Interviewer: The target is a bacterial MazF family transcriptional regulator: MRRGEVYRTRERVSERGGKPGFYVVVSRTFVAEHEDVSTVVCAPVYGEVLGLTTEVVLGPEDGLPRTSAIRCDFLTLMFKTKLTHFVSTLSATKLAQLNRALAHALELPLGPGSIAPFR

The starting minibinder is: GPDYSGYTDKQKLQEWWKIDKKFEKFVKELEEELKKGKISKKIFDRKLANKTAEATAAVLALF

Predicted structure:
Amino acid sequence: MRRGEVYRTRERVSERGGKPGFYVVVSRTFVAEHEDVSTVVCAPVYGEVLGLTTEVVLGPEDGLPRTSAIRCDFLTLMFKTKLTHFVSTLSATKLAQLNRALAHALELPLGPGSIAPFR
Amino acid sequence: GPDYSGYTDKQKLQEWWKIDKKFEKFVKELEEELKKGKISKKIFDRKLANKTAEATAAVLALF
């Protein structure tokens, strides 16, 4: 598992709603690949697009069934074992958008060349 | 929070591993309480969400 990979969780959604079914790995690859660490930091993907600078819009080209948004304001630890189905890897364009959205959500500086590229 | 500036990637991974094992143990014990009926699903979800947020903040501080 690597930073920028999209996974689907197998969750049993309640009749009234549930957790997001898709998550994007945002942890650096050296943590995400490490066998002794059971968790990884992810950003959830929601079906509602709010238009925030902390969002990244995804769609069918990213393996999602409909237009959705990565919500970088809601970073969460997840057990790697809950990320059961690999869906896709974000394109270089979407990875750049993700890096900017994470910087906004974490209030990091965005000076020239300050965006950390994905590997 | 603690200052991890100057930590190597290996040292940061070691700190993550400690947080990871404490969190894993907590979740395992909380799941047993739910299975034994000592807590409701609603209480389980709330405690899990709170501990997950705490552990997430601790891990993010390593960056």
């Amino acid at each position: 598992m690597r930073r920028g990979e999209v996974y689907r969780t197998r969750e049993r959604v309640s009749e009234r709603g549930g957790k997001p079914g898709f998550y994007v790995v945002v942890s650096r690859t050296f943590v995400a690949e490490h066998e002794d660490v059971s968790t990884v930091v992810c950003a959830p993907v929601y079906g509602e697009v709010l238009g925030l600078t902390t969002e990244v819009v995804l769609g069918p080209e990213d393996g999602l069934p409909r237009t959705s948004a990565i919500r970088c304001d809601f970073l969460t630890l997840m057990f790697k074992t809950k990320l059961t189905h690999f869906v896709s890897t974000l394109s270089a364009t979407k990875l750049a958008q993700l890096n900017r959205a994470l910087a906004h959500a974490l209030e990091l500086p965005l000076g020239p060349g300050s965006i950390a590229p994905f590997r | 929070g603690p200052d991890y500036s100057g930590y190597t990637d290996k040292q940061k991974l070691q700190e993550w591993w400690k947080i990871d094992k404490k969190f894993e143990k907590f979740v395992k014990e909380l799941e047993e309480e739910l299975k034994k009926g000592k807590i409701s699903k609603k209480i389980f979800d709330r405690k899990l969400a709170n501990k997950t947020a705490e552990a997430t903040a601790a891990v993010l501080a390593l960056f």

All structures and binding effects here are computed, and would need experiments to confirm them.

The first step makes the binder swaps Glu24→His, Val27→Met and Thr56→Trp. Glu24 and Val27 touch target Phe79, while Thr56 touches target Thr76 and hydrogen-bonds to the target's Leu77 backbone. Say what this does to the interaction.

Designer: It loosens the predicted interaction greatly, leaving no reliable binding pose. Tryptophan may be too bulky here, but no swap is isolated.

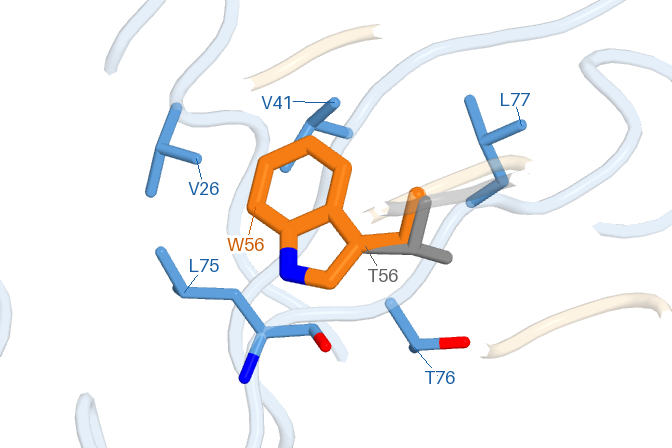
Thr56→Trp overlaid on the earlier pose, with the old side chain gray, the new orange, and target Val41, Thr76 and Leu77 blue. Dashes in these pictures mark polar contacts in a single prediction; some don't hold up in repeat predictions, and the text doesn't count them.

Interviewer: Should I expect Thr56→Ile alone, beside target Thr76 and Leu77, to boost binding?

Designer: No, expect a steep decline. Isoleucine touches both, plus target Val41, but loses the backbone hydrogen bond, and binder Trp16 and Val59 lose contact with target Leu77. Threonine's hydroxyl probably matters more than added hydrophobic surface.

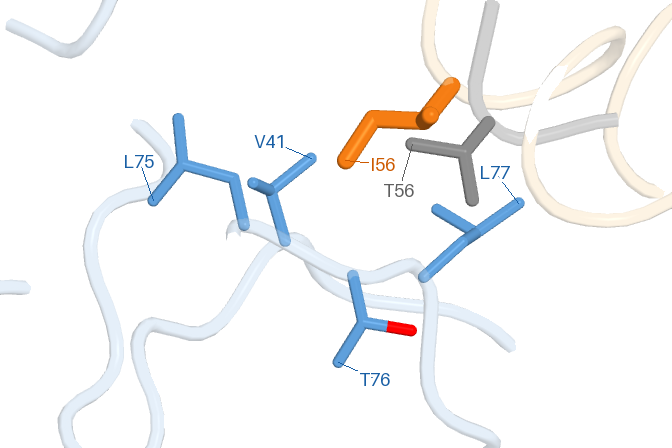
Thr56→Ile beside target Val41, Thr76 and Leu77.

Interviewer: Binder Asp20 touches target Val37 and hydrogen-bonds to the backbones and side chains of target Ser38 and Thr39. What happens to binding with Asp20→Ala?

Designer: Predicted binding deteriorates sharply. Alanine only touches target Thr39, and binder Lys21 loses its bond to target Asp36. The carboxylate apparently anchors a polar network.

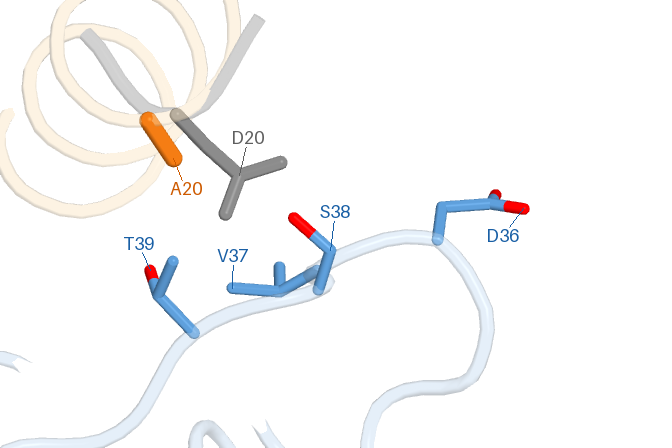
Asp20→Ala beside target Asp36 through Thr39.

Interviewer: Binder Leu13 rests against target Phe30, Val31 and His34, and Glu24 against target Phe79. Any binding penalty from Leu13→Ile with Glu24→Leu?

Designer: Yes, a heavy predicted penalty, with no dependable pose. Both variants replacing Glu24 fare badly, which makes it a suspect, though neither changes it alone.

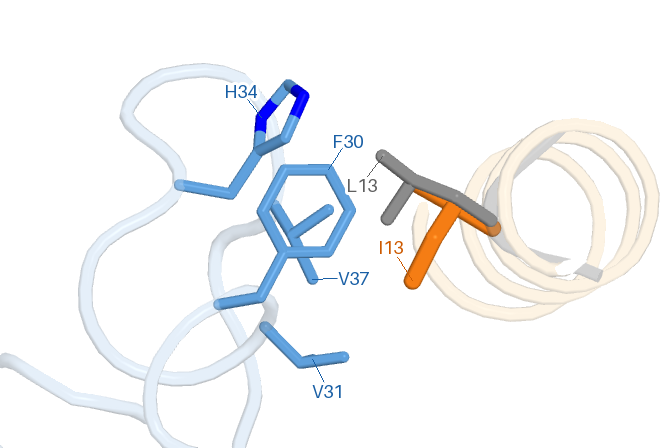
Leu13→Ile near target Phe30, Val31 and His34.

Interviewer: Binder Trp16 contacts target Val31, Val37, Val40, Val41 and Leu77, and hydrogen-bonds to target Thr39. Is the Trp16→Phe variant stronger or weaker than the running best, still the starting design?

Designer: Stronger, by prediction, and it becomes the running best. Phenylalanine keeps only target Val31 and Val37, while binder Glu24 gains a hydrogen bond to target Ser38. The smaller ring may let the first helix settle better despite fewer contacts.

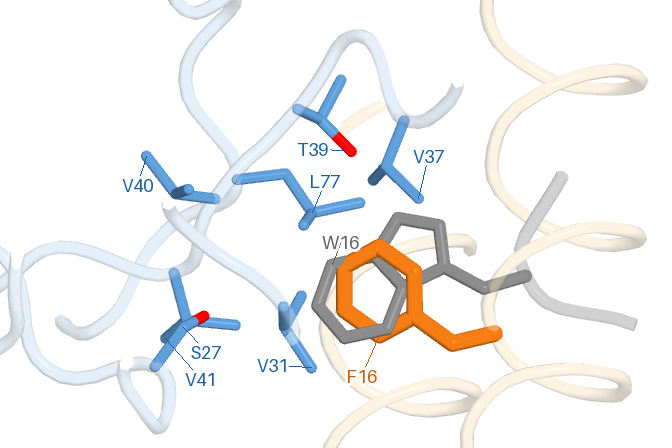
Trp16→Phe among target Val31, Val37, Thr39 and Leu77.

Interviewer: Binder Leu13 now touches only target Phe30. Would the Leu13→Gly variant bind less well than the running best?

Designer: No, it should bind about as well in the model. Glycine makes no lasting contact, so the leucine seems dispensable. The swap isn't kept.

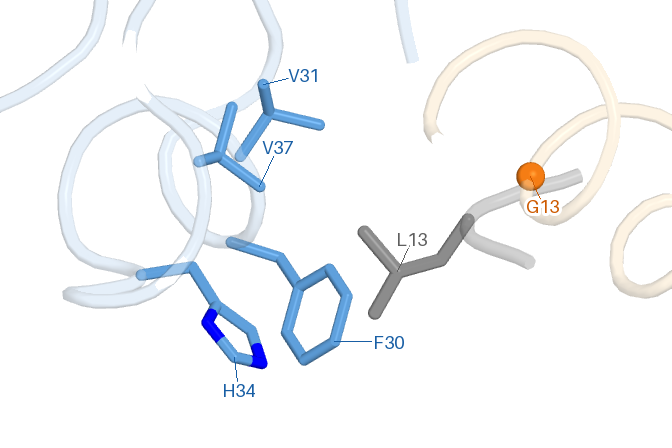
Leu13→Gly near target Phe30, Val31 and His34.

Interviewer: Say what Leu13→Gly, beside target Phe30, does together with Lys36→Ser, where the binder's lysine has no stable target contact.

Designer: Nothing notable; the predicted interaction holds. Neither new residue engages the target, suggesting both old side chains contribute little. The running best stays.

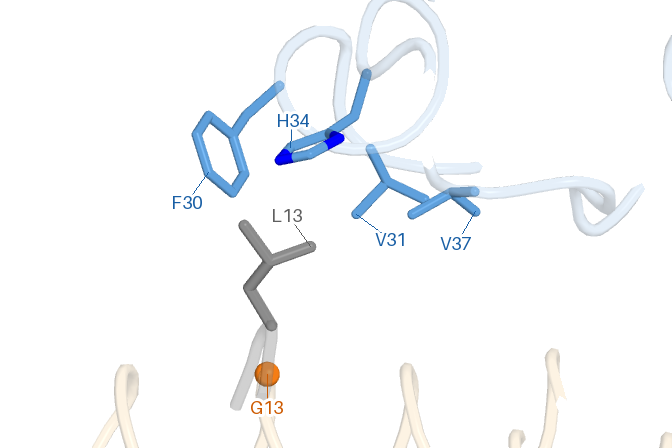
Leu13→Gly with target Phe30, His34 and Val37.

Interviewer: Binder Lys21 hydrogen-bonds to the target's Asp36 backbone and Ser38. On the second helix, Ala55 grazes target Leu77 and Val59 leans on it. Should I expect Lys21→Met, Ala55→Leu and Val59→Leu to boost binding?

Designer: No, expect a large decline. No convincing pose emerges. Methionine cannot make lysine's bonds, and the leucines may crowd target Leu77, but these effects can't be separated.

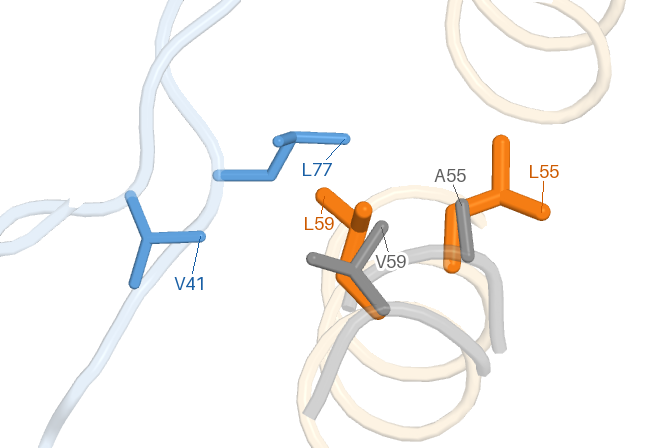
Val59→Leu and Ala55→Leu beside target Val41 and Leu77.

Interviewer: What happens when the binder carries Ala55→Trp and Thr56→Arg, replacing a light touch on target Leu77 and the hydrogen bond to its backbone?

Designer: Binding is predicted to deteriorate badly, and the binder's placement becomes uncertain. Losing the hydroxyl and adding bulk in a close-fitting spot are both plausible causes.

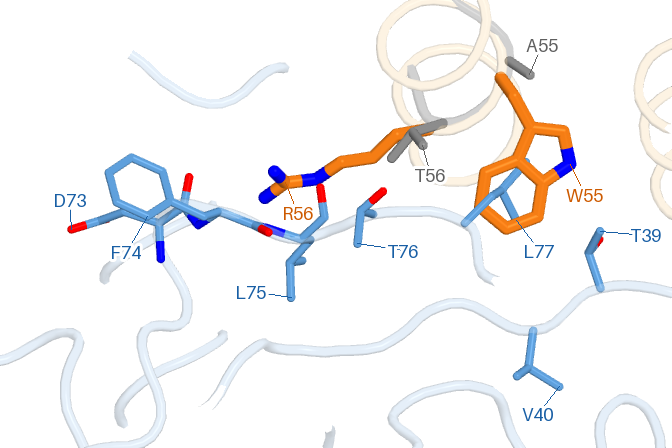
Thr56→Arg and Ala55→Trp overlaid on the earlier pose, near target Leu75, Thr76 and Leu77.

Interviewer: Binder Phe26, Glu29 and Ala61 have no regular partners on the target. Any penalty from Phe26→Tyr, Glu29→Asp and Ala61→Leu?

Designer: None; it's a predicted bonus, and all three carry forward. They still make no lasting contact. Binder Leu13 regains target His34, and binder Lys12 approaches the similarly charged target Arg28. The contacts don't really explain the gain.

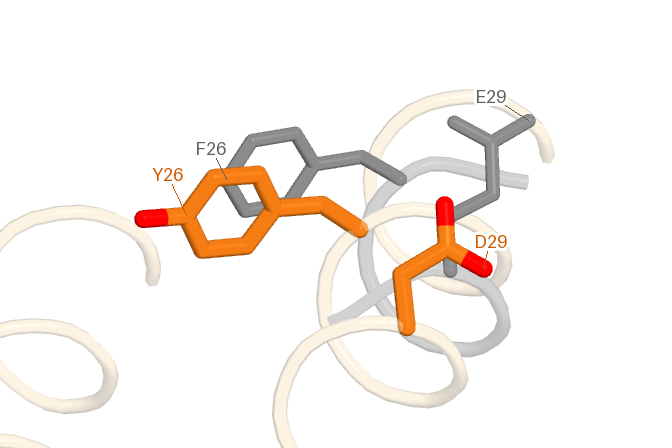
Phe26→Tyr and Glu29→Asp, with no target residue close enough to draw.

Interviewer: Binder Asp45 has no steady partner, and Leu60 touches target Leu75. Is the variant with Asp45→Ala and Leu60→Phe stronger or weaker than the running best?

Designer: Much weaker, by prediction. Phe60 still meets target Leu75, but binder Phe16 loses a contact it now has with target Thr39. The larger residue may disturb the binder's seating.

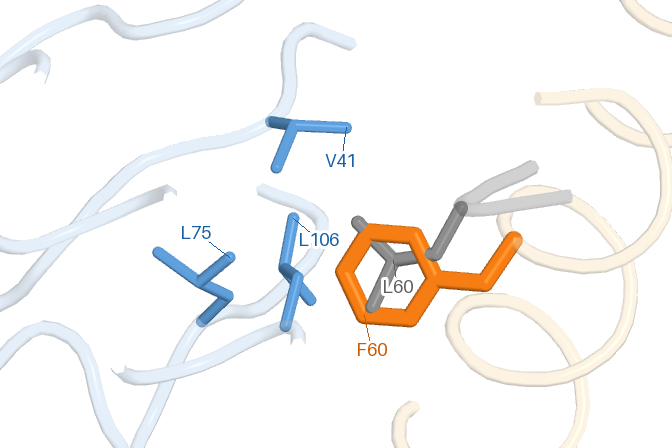
Leu60→Phe among target Val41, Leu75 and Leu106.

Interviewer: Binder Asp9 forms a salt bridge with target Arg28 and touches target Phe30. Would the Asp9→Val variant bind less well?

Designer: Yes, less well in the model. Valine holds neither contact, and binder Leu13 loses target Val31 and His34. The charge pair probably tethers this end of the helix.

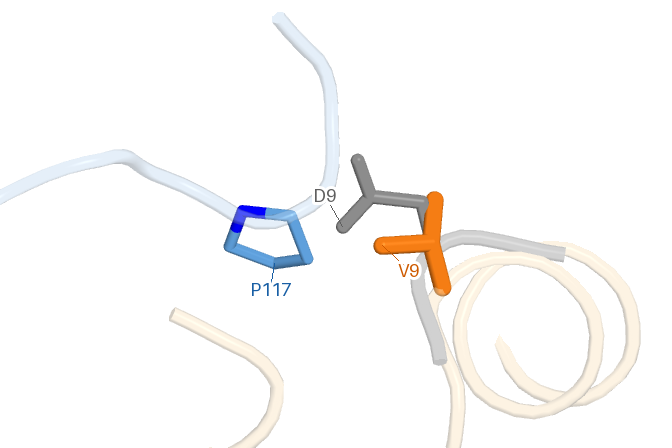
Asp9→Val with target Pro117, the old binder overlaid on the new pose.

Interviewer: Binder Phe44 brushes target Ser14, Asp45 lacks a partner, and Leu60 meets target Leu75. Say what Phe44→Tyr, Asp45→Thr and Leu60→Phe do to the interaction.

Designer: They loosen it greatly in the prediction. Tyr44 has no stable contact, Thr45 skims target Glu15, and Phe60 adds target Val41, yet binder Phe16 again loses target Thr39. Phe60 looks responsible, although both variants carrying it also remove Asp45.

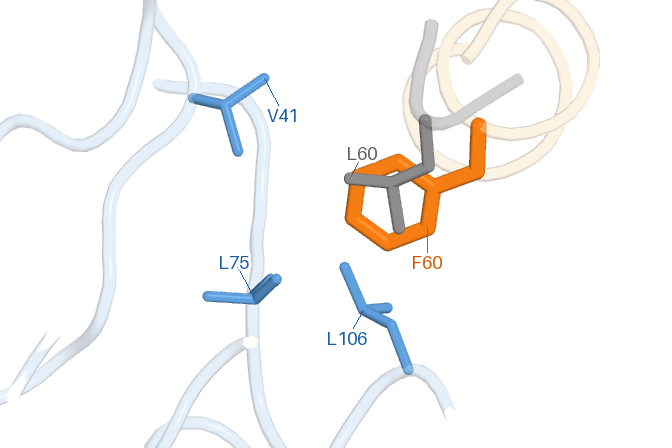
Leu60→Phe beside target Val41, Leu75 and Leu106.

Interviewer: Binder Phe16 lies against target Val31, Val37 and Thr39, and Val59 against target Leu77. Should I expect Phe16→Tyr with Val59→Ile to boost binding?

Designer: No, expect a decline. Tyrosine hydrogen-bonds to target Thr39 and isoleucine keeps target Leu77. Target Ser38 gains a bond from binder Asp20 but loses those from Lys21 and Glu24. New hydrogen bonds may come at the expense of existing ones.

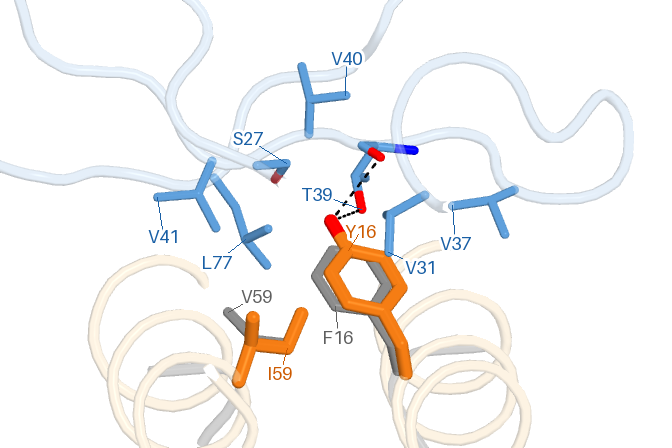
Phe16→Tyr and Val59→Ile near target Val31, Val37, Thr39 and Leu77.

Interviewer: Binder Leu13 contacts target Phe30, Val31 and His34, and Val59 contacts target Leu77. What happens with Leu13→Gly and Val59→Ala?

Designer: Predicted binding improves, making this the running best. Both small residues only graze the target, but binder Phe16 reaches target Leu77, Leu60 reaches target Leu106, and the Leu62 backbone bonds to target Arg28. Trimming may allow a closer approach. Leu13→Gly was neutral earlier, which points to Ala59 or the combination.

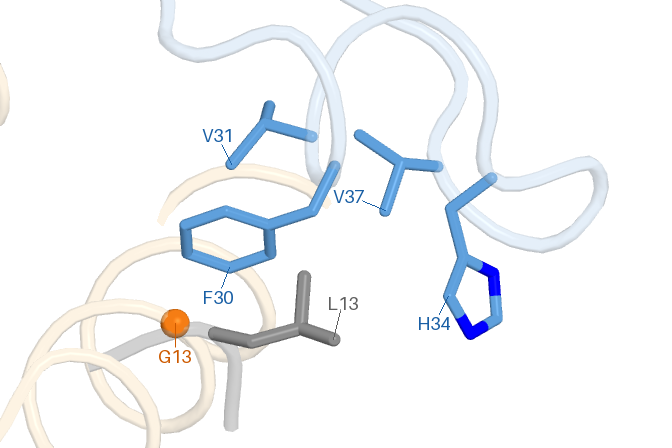
Leu13→Gly beside target Phe30, Val31 and His34.

Interviewer: Binder Gly13 just brushes target Phe30, while Phe16 meets target Val31, Val37, Thr39 and Leu77. Any penalty from Gly13→Val with Phe16→Gln?

Designer: Yes, a predicted penalty. Valine touches target Phe30 and His34. Glutamine bonds to target Thr39 but loses target Val31 and Leu77, and binder Asp20 loses its bond to the target's Thr39 backbone. A polar amide probably suits this largely hydrophobic patch poorly.

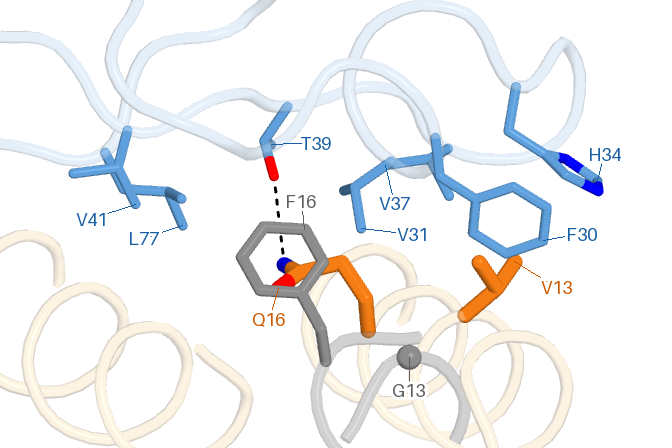
Phe16→Gln and Gly13→Val near target Phe30, His34, Val37 and Thr39.

Interviewer: Binder Asp9 pairs with target Arg28, and Leu48 rests on target Arg16. Is the variant with Asp9→Glu and Leu48→Ile stronger or weaker?

Designer: Neither; it's predicted to be about on par, and isn't kept. Glutamate preserves the salt bridge, while isoleucine loses its contact. Charge seems to matter more than length at position 9.

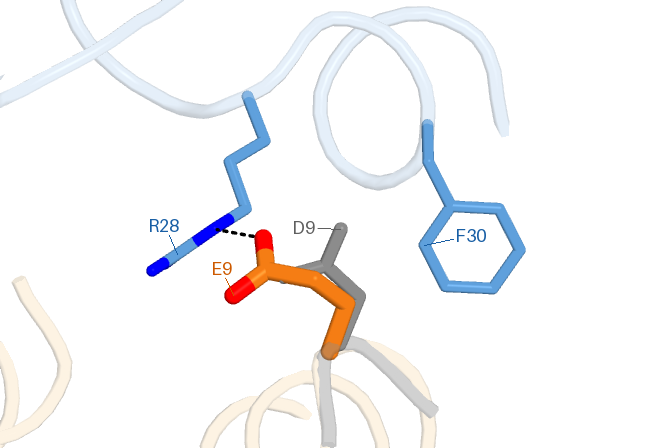
Asp9→Glu beside target Arg28 and Phe30.

Interviewer: Binder Asp9 and the Leu62 backbone hold target Arg28, and Asp20 bonds to target Ser38 and Thr39. Would a variant with Asp9→Val, Asp20→Phe and Leu62→Tyr bind less well?

Designer: Yes, far less well by prediction, with no trustworthy pose. Removing either aspartate was already costly, so losing both is a likely cause. The tyrosine's part is unclear.

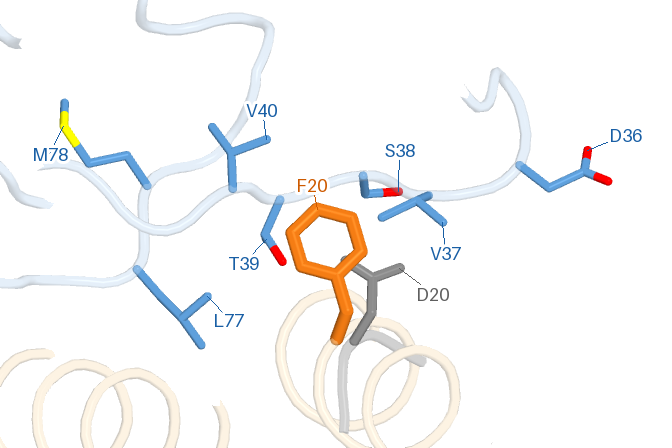
Asp20→Phe overlaid on the earlier pose, near target Val37, Ser38 and Thr39.

Interviewer: Which design comes out best overall?

Designer: The one carrying Leu13→Gly, Trp16→Phe, Phe26→Tyr, Glu29→Asp, Val59→Ala and Ala61→Leu, predicted to bind far better than the start: GPDYSGYTDKQKGQEFWKIDKKFEKYVKDLEEELKKGKISKKIFDRKLANKTAEATAAALLLF

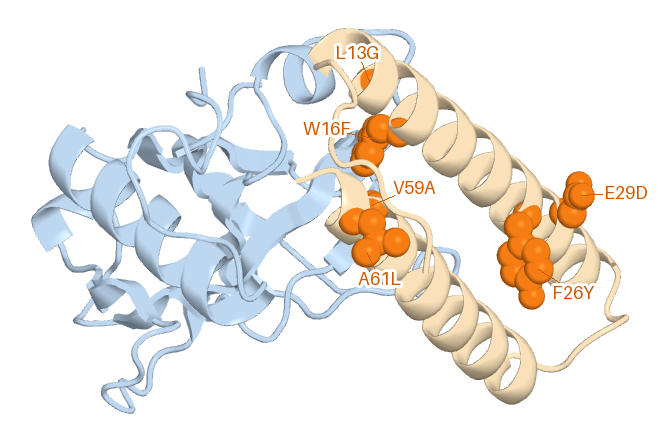
The final complex, with the target pale blue, the binder pale orange, and side chains that differ from the start as orange spheres.

Interviewer: What does this target want from a binder?

Designer: The predictions favor three polar anchors on the binder: Asp20 for target Ser38 and Thr39, Thr56 for the target's Leu77 backbone, and an acidic residue at position 9 for target Arg28. At binder position 16, they prefer phenylalanine to tryptophan against target Val31 and Val37, and variants containing tyrosine or glutamine there also fall behind.

The favored design keeps binder Phe23, Glu24 and Val27 around target Phe79, Lys21 on the target's Asp36 backbone, and Leu60 against target Leu75 and Leu106, though none is changed alone. Small residues at binder positions 13 and 59 do well together. The predictions argue against trading the polar anchors for hydrophobic side chains and, less certainly because those swaps come in groups, against extra bulk at binder positions 55, 59 and 60.